# Designing an antibody Fv against a Haladaptatus DUF7344 domain-containing protein

Target sequence: MTNSPNVSDDTTAQLDQIFDILAHNHRRHALSYLIARDDGVASITELLECVGESAPDGVTGDTDSESTKNLQLSLTHIHLPKMDAAGIIDYDTRSETAHYHETRRLEQYLALAEKIGVQG

Starting Fv, with each chain numbered sequentially: VH: EVQLVESGAEVKKPGASVKVSCKASGYTFTDYSIHWVRQAPGQRLEWMGWIATLLGYTKYSQKFQDRVTITRDTSASTAYMELSSLRSEDTAIYYCARTKSPGKFITRFGGLNALAYWGQGTLVTVSS VL: QSALTQPASVSGSPGQSITISCTGTSSDSVLFHLVSWFQQHPGKAPKLMLYDANRRASGVSSRFSGSKSGNTASLTISGLQAEDEADYYCSSPGSNNARVFGGGTKLTVL

Predicted complex (target, then binder):
Amino acid sequence: MTNSPNVSDDTTAQLDQIFDILAHNHRRHALSYLIARDDGVASITELLECVGESAPDGVTGDTDSESTKNLQLSLTHIHLPKMDAAGIIDYDTRSETAHYHETRRLEQYLALAEKIGVQG
Amino acid sequence: EVQLVESGAEVKKPGASVKVSCKASGYTFTDYSIHWVRQAPGQRLEWMGWIATLLGYTKYSQKFQDRVTITRDTSASTAYMELSSLRSEDTAIYYCARTKSPGKFITRFGGLNALAYWGQGTLVTVSS
Amino acid sequence: QSALTQPASVSGSPGQSITISCTGTSSDSVLFHLVSWFQQHPGKAPKLMLYDANRRASGVSSRFSGSKSGNTASLTISGLQAEDEADYYCSSPGSNNARVFGGGTKLTVL
């Protein structure tokens, strides 16, 4: 049994938590959008639009509808709760909004991740 | 009070270069990005590029990327835009503008928030 | 670079409401939640009127409002006044961390 530090002011635990949050492209896209909002607030609908696949191309079948439903489930049940538990956002399930809290180190690392992706 | 004060009007010949300065005051210069936007007489606003002032990262409009260089001097709280190989159609007013919200780093949408503060504009005239 | 399409001109009488559209060719409709609107009087620098589609900048009259629907952002001016006569530009993030401006709309108050 290991000593497990809680989420605290410990720099090592904070760094690991930031990288864990940034390890998924949907979380990076959602955060990039939230950071661009002047008040740091977005609805779940806006975040789905931001991270979601292109609008369905019409009547091609259920794949786009199922992909959208799966994305909504992962965003609302996995990604937003994970970012909320890390203290990066406040996720309000009642109002269906997320509020980003400025985190300079996270923004610095997110910018690096976006630059590496752009150069590739 | 946030202020952006640009350098004075310039008259240039075709083929020359121009360097316009934008002195910032009233805020922490490295916390916000600076954009450059020009407007030829009677024409639309045209985005040229921007700089994340802390680390000096830049992005340029595809139209200008071969001729524009945006730099800054953090100790002087001043941004610069240099346009080379001037042509008569480069005759325009050149504005610097600062974002409304802090934006130290370039992310997917970051640094692209609203342009709330504008310099007075610098008229650059290119004539033979 | 992507373009934003605005009508070249609109006109209205004092007291009327007018709407200026800004339509993009981008497939990313989310970018239109980040549209800004600028007012520019002759010989002056642009003034930020709206940001994030529908937020008013500090000191801007409540007669100015904004919205977005898909790839179209709209600026509405109610209670039109002579001082509203100006050029109006929309602007949004574009691809590749670029910023895009619309072609501008000249508002005439008759």

Every structure and effect described here is predicted, and none rests on a binding measurement.

## Heavy CDR3 and light CDR1

Were the binder to carry heavy Asn113→Lys, how would it fare against the reference, for now the starting design?

Prediction: Likely better. The asparagine only grazes target Ala36, whereas lysine rests against it and hydrogen-bonds to the backbone of target Ile35, probably thanks to its longer reach. This variant becomes the reference.

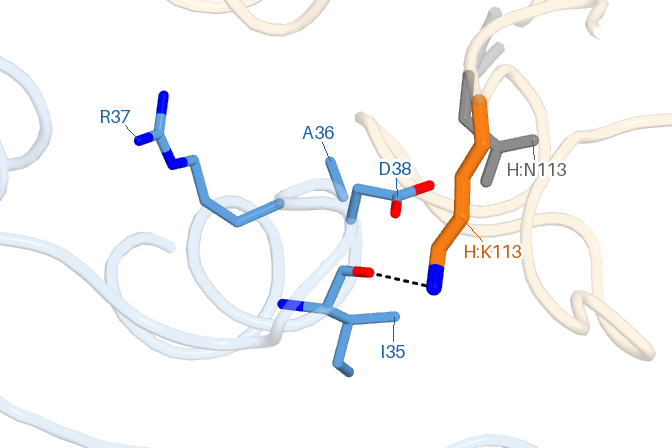
Heavy Asn113→Lys near target Ile35 to Asp38, with the old side chain gray, the new one orange and target residues blue. Here and below, any dashes link polar atoms that lie close in one sampled model; some don't hold up in repeat predictions, and the text doesn't count them.

Does the light Val30→Phe variant retain less affinity than the reference?

Prediction: No, it holds more. Valine lies against target Tyr33 and Cys50. The larger ring also covers target Glu49 and Glu53, which apparently outweighs contacts lost by heavy Thr107 and Arg108. The edit is kept.

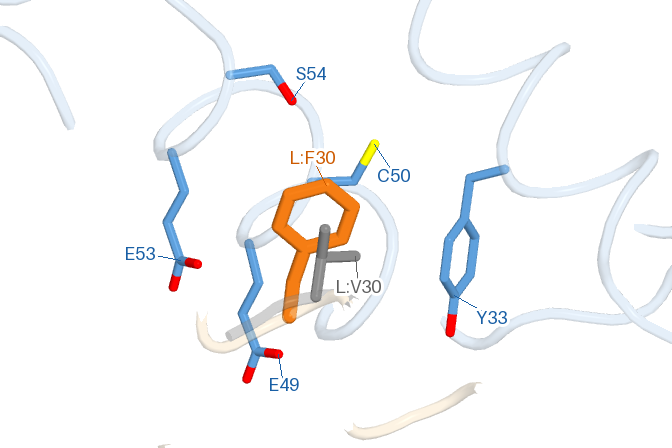
Light Val30→Phe with target Tyr33, Glu49, Cys50 and Glu53.

Do heavy Pro102→Arg, Leu112→Ala and Ala116→His, together with light Leu34→Phe, sacrifice binding strength?

Prediction: No, strength improves. Heavy Arg102 forms a salt bridge with target Glu102 and heavy Ala112 brushes target Ala36, where neither predecessor held a contact. Light Phe34 meets target Tyr33, Ala36 and Arg37, as leucine did, while heavy position 116 stays off the target. This variant cannot apportion the credit, and all four edits enter the reference.

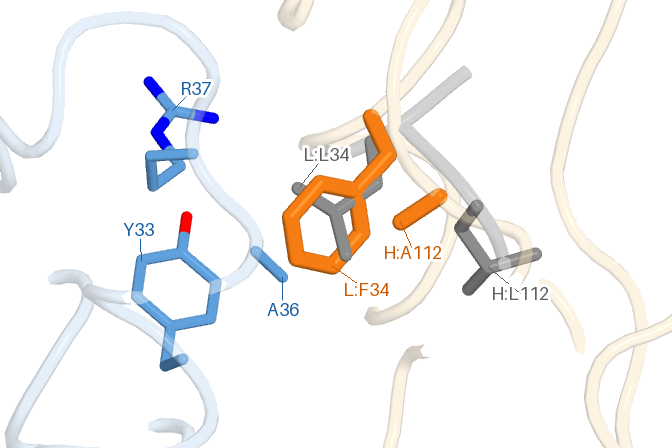
Light Leu34→Phe and heavy Leu112→Ala with target Tyr33, Ala36 and Arg37.

## Around target Asp38

What is the impact of light Tyr51→Phe on binding strength?

Prediction: Strength is essentially unaffected. This framework tyrosine touches target Asp38 and hydrogen-bonds to target Asp39; phenylalanine keeps only the former contact. Heavy Lys100 moves its salt bridge from target Asp39 to Asp38. The hydroxyl seems dispensable, but with no gain the reference stands.

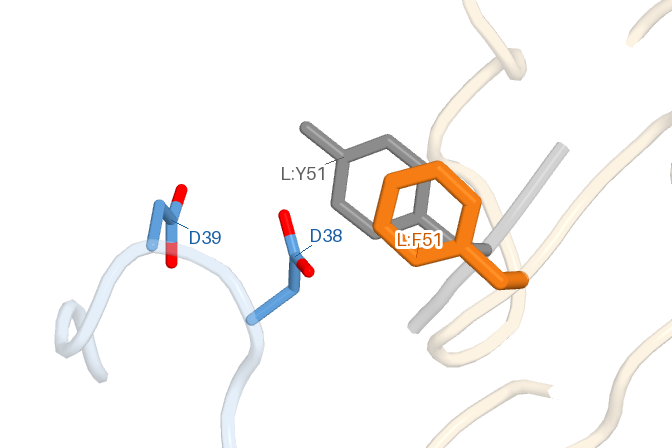
Light Tyr51→Phe with target Asp38 and Asp39.

How would a binder carrying heavy Ala114→Ile fare relative to the reference?

Prediction: Likely worse. The alanine's backbone hydrogen-bonds to target Asp38. Isoleucine touches that aspartate but loses the bond, and heavy Ser101 loses its bonds there too. A branched, oily side chain probably crowds this polar spot, and the edit is dropped.

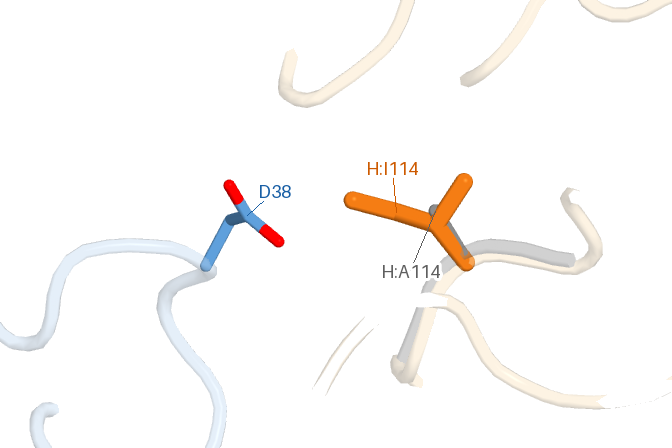
Heavy Ala114→Ile with target Asp38.

## Loops along the target's helices

Does a variant combining heavy Lys104→Asp and Gly111→Ile with light His33→Asn and Phe34→Tyr retain less affinity?

Prediction: Yes, it retains less. Heavy Asp104 removes a positive charge near target Arg104 but gains no steady contact, and heavy position 111 has none before or after. Light Asn33 gives up histidine's contact with target Glu46, although it and light Tyr34 each add a hydrogen bond to target Tyr33. No single edit can be blamed, and none is kept.

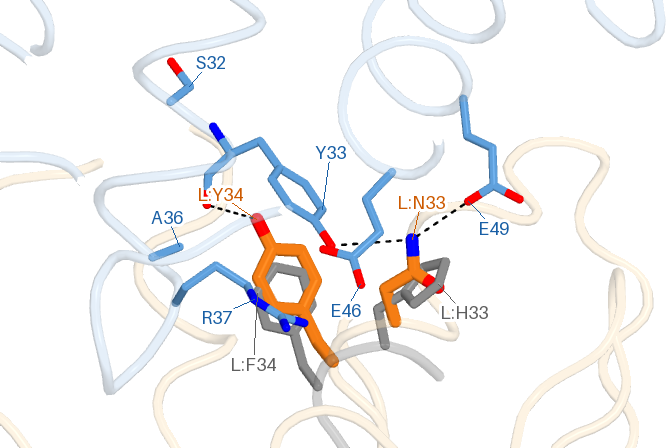
Light His33→Asn and Phe34→Tyr with target Tyr33, Arg37, Glu46 and Glu49.

Do heavy Leu55→Phe, Ser101→Asp, Arg102→Pro and Phe105→Arg sacrifice binding strength?

Prediction: Yes, a great deal. The binder shifts on the target. Heavy Asp101 loses serine's hydrogen bonds and sits against target Asp38 and Asp39, where repulsion is plausible. Heavy Arg105 takes over the salt bridge to target Glu102 from heavy position 102, but abandons target Glu107 and Gln108. Heavy position 55 remains out of contact. The causes are entangled, and the set is discarded.

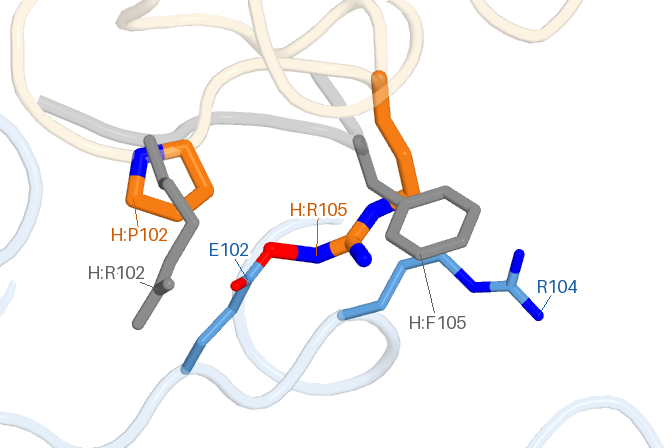
Heavy Phe105→Arg and Arg102→Pro with target Glu102 and Arg104, the old binder superimposed on the new pose.

What does heavy Lys113→Asn do to binding strength?

Prediction: Strength decreases sharply. Restoring asparagine removes the hydrogen bond to the backbone of target Ile35, and the binder repositions. Together with the first variant, this suggests that lysine helps anchor the loop, so it stays.

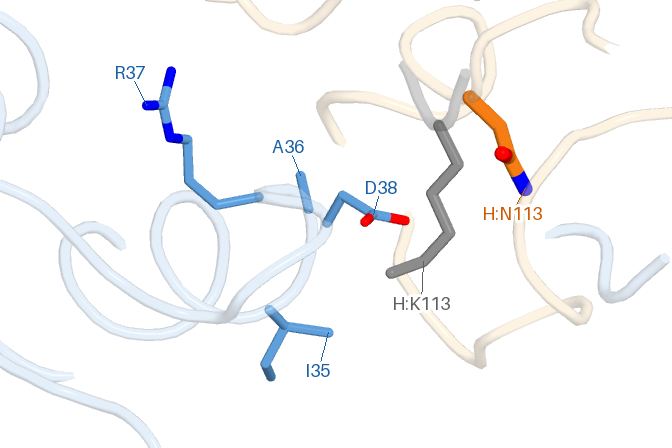
Heavy Lys113→Asn with target Ile35, Ala36, Arg37 and Asp38.

Were the binder to carry heavy Arg108→Asn, how would it compare with the reference?

Prediction: Likely far worse. Arginine lies against target His29 and hydrogen-bonds to it, while its backbone bonds to target Glu114. The shorter asparagine adds contact with that glutamate but leaves the histidine, apparently a poor trade. Arginine is retained.

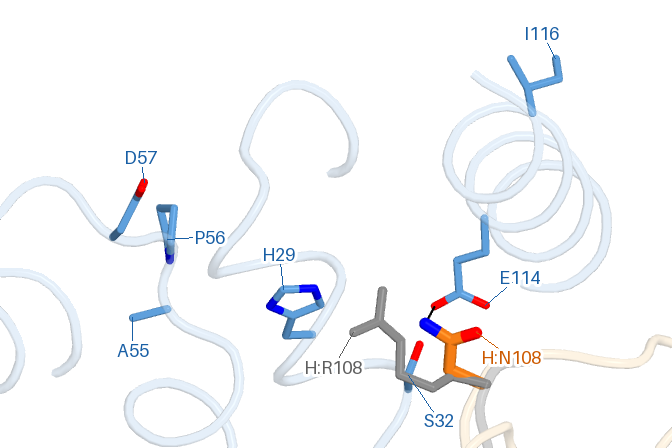
Heavy Arg108→Asn with nearby target residues, including His29, Ser32 and Glu114.

Does the heavy Leu55→Asn variant retain less affinity?

Prediction: No, it retains about the same. This CDR2 leucine has no steady contact, and asparagine merely skims the target's tail, Gly117 to Gly120. The position seems peripheral, and the reference is unchanged.

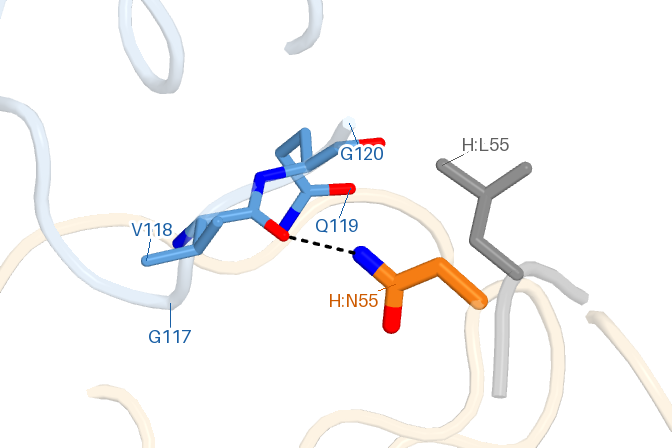
Heavy Leu55→Asn with target Gly117, Val118, Gln119 and Gly120.

## The target's 37–39 loop and flanking helices

Does light Asp52→Arg sacrifice binding strength?

Prediction: Yes, heavily. This CDR2 aspartate forms a salt bridge with target Arg37 and hydrogen-bonds to the backbone of target Asp38. Arginine loses both and puts like charges side by side, which a new salt bridge to target Asp39 apparently cannot offset. Aspartate stays.

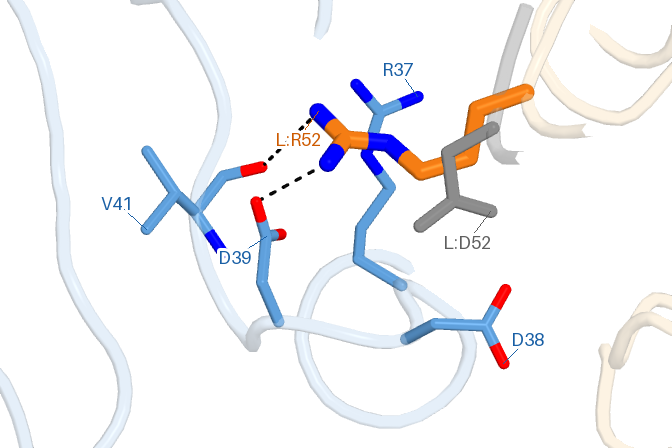
Light Asp52→Arg with target Arg37, Asp38, Asp39 and Val41.

How do heavy Ser101→Thr and Arg108→Phe, combined with light Phe30→Ile and Asn97→Thr, affect binding strength?

Prediction: Strength falls steeply. Heavy Thr101 lacks serine's hydrogen bonds to target Asp38, heavy Phe108 leaves target His29, and light Ile30 no longer reaches target Glu53. Light position 97 makes no steady contact either way. Several losses may contribute, and all four edits are set aside.

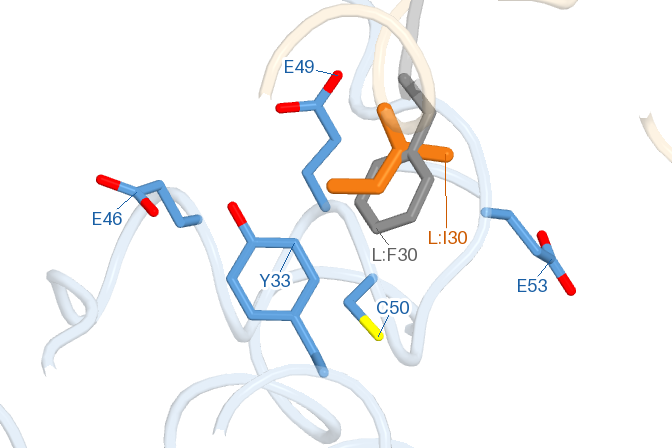
Light Phe30→Ile with target Tyr33, Glu46, Glu49, Cys50 and Glu53.

How would a binder with light Tyr51→Arg fare against the reference?

Prediction: Likely worse. Arginine gains a salt bridge to target Asp38 but loses tyrosine's contact with target Asp39. Since phenylalanine also loses that contact and is tolerated, the aromatic ring may be what counts here. Tyrosine remains.

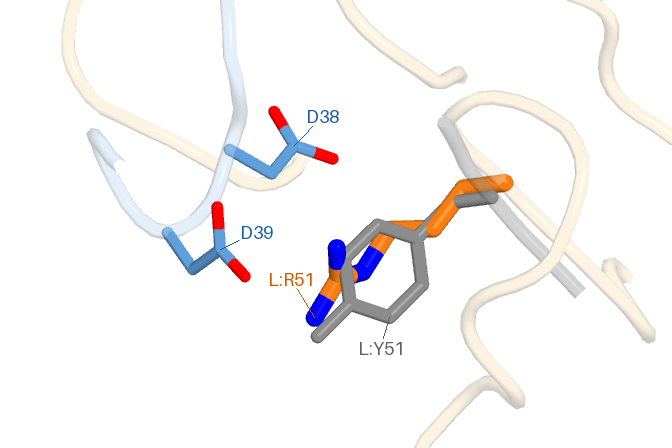
Light Tyr51→Arg with target Asp38 and Asp39.

Does the heavy Phe105→Leu variant retain less affinity?

Prediction: Yes, much less. Phenylalanine spreads across target Arg104, Glu107 and Gln108, while leucine keeps only the last of these and picks up target Ala111. A broad, flat ring probably covers these long helical side chains better, and phenylalanine is kept.

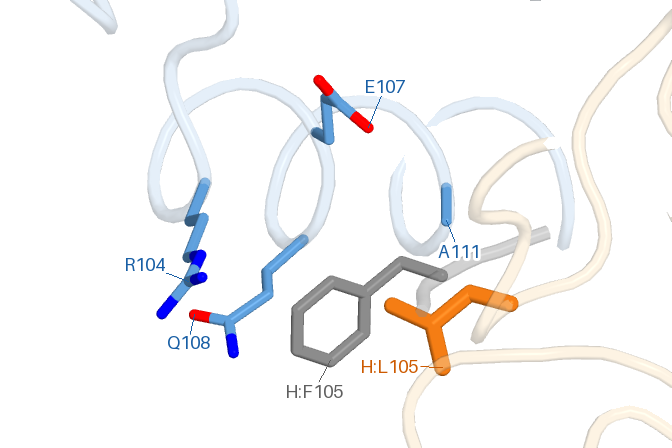
Heavy Phe105→Leu with target Arg104, Glu107, Gln108 and Ala111.

Does heavy Ala112→Leu sacrifice binding strength?

Prediction: Yes, by a wide margin. Alanine only brushes target Ala36 and leucine has no steady contact, so direct contacts explain little. Heavy Lys100, Ser101 and Arg102 all lose interactions, suggesting that extra bulk disturbs the loop. This isolated reversal supports the earlier edit to alanine, which stays.

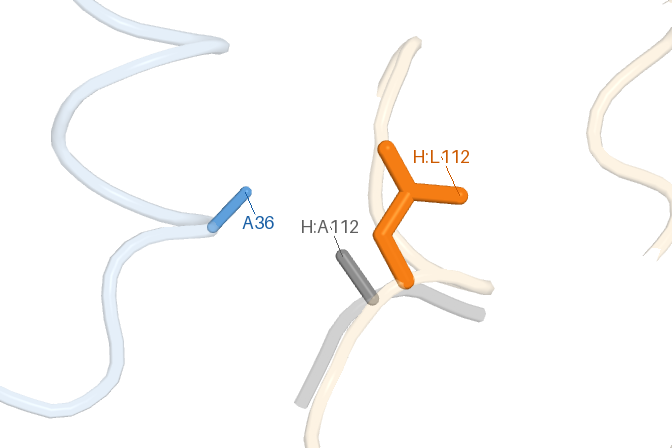
Heavy Ala112→Leu with target Ala36.

## The whole interface

The best design is the third variant, predicted to bind far better than the start, with a confidently modelled interface. It carries heavy Pro102→Arg, Leu112→Ala, Asn113→Lys and Ala116→His, plus light Val30→Phe and Leu34→Phe.

Final sequence: VH: EVQLVESGAEVKKPGASVKVSCKASGYTFTDYSIHWVRQAPGQRLEWMGWIATLLGYTKYSQKFQDRVTITRDTSASTAYMELSSLRSEDTAIYYCARTKSRGKFITRFGGAKALHYWGQGTLVTVSS VL: QSALTQPASVSGSPGQSITISCTGTSSDSFLFHFVSWFQQHPGKAPKLMLYDANRRASGVSSRFSGSKSGNTASLTISGLQAEDEADYYCSSPGSNNARVFGGGTKLTVL

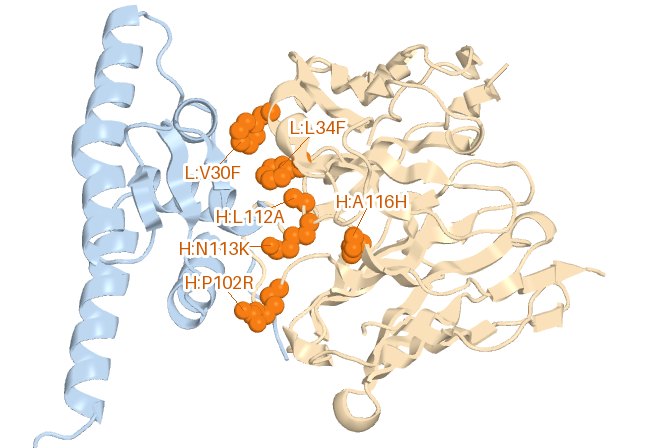
The final complex, with the target pale blue, the binder pale orange and side chains that differ from the start as orange spheres.

On the target's helices, the predictions favor aromatic rings: light Phe30 over target Tyr33, Glu49, Cys50 and Glu53, and heavy Phe105 across target Arg104, Glu107 and Gln108. They also favor long, basic side chains, with heavy Lys113 reaching the backbone of target Ile35 and heavy Arg108 reaching target His29. Heavy Phe109, light His33 and Phe34, and heavy Arg102 add contacts, though none is tested alone.

At the target's 37–39 loop, the predictions favor light Asp52 opposite target Arg37, an aromatic ring at light position 51 and, less certainly, the hydrogen bonds of heavy Ser101. They argue against bulk at heavy positions 112 and 114, against shortening heavy Arg108, Lys113 or Phe105, and against arginine at light positions 51 and 52, even though the target's aspartates offer it a salt bridge.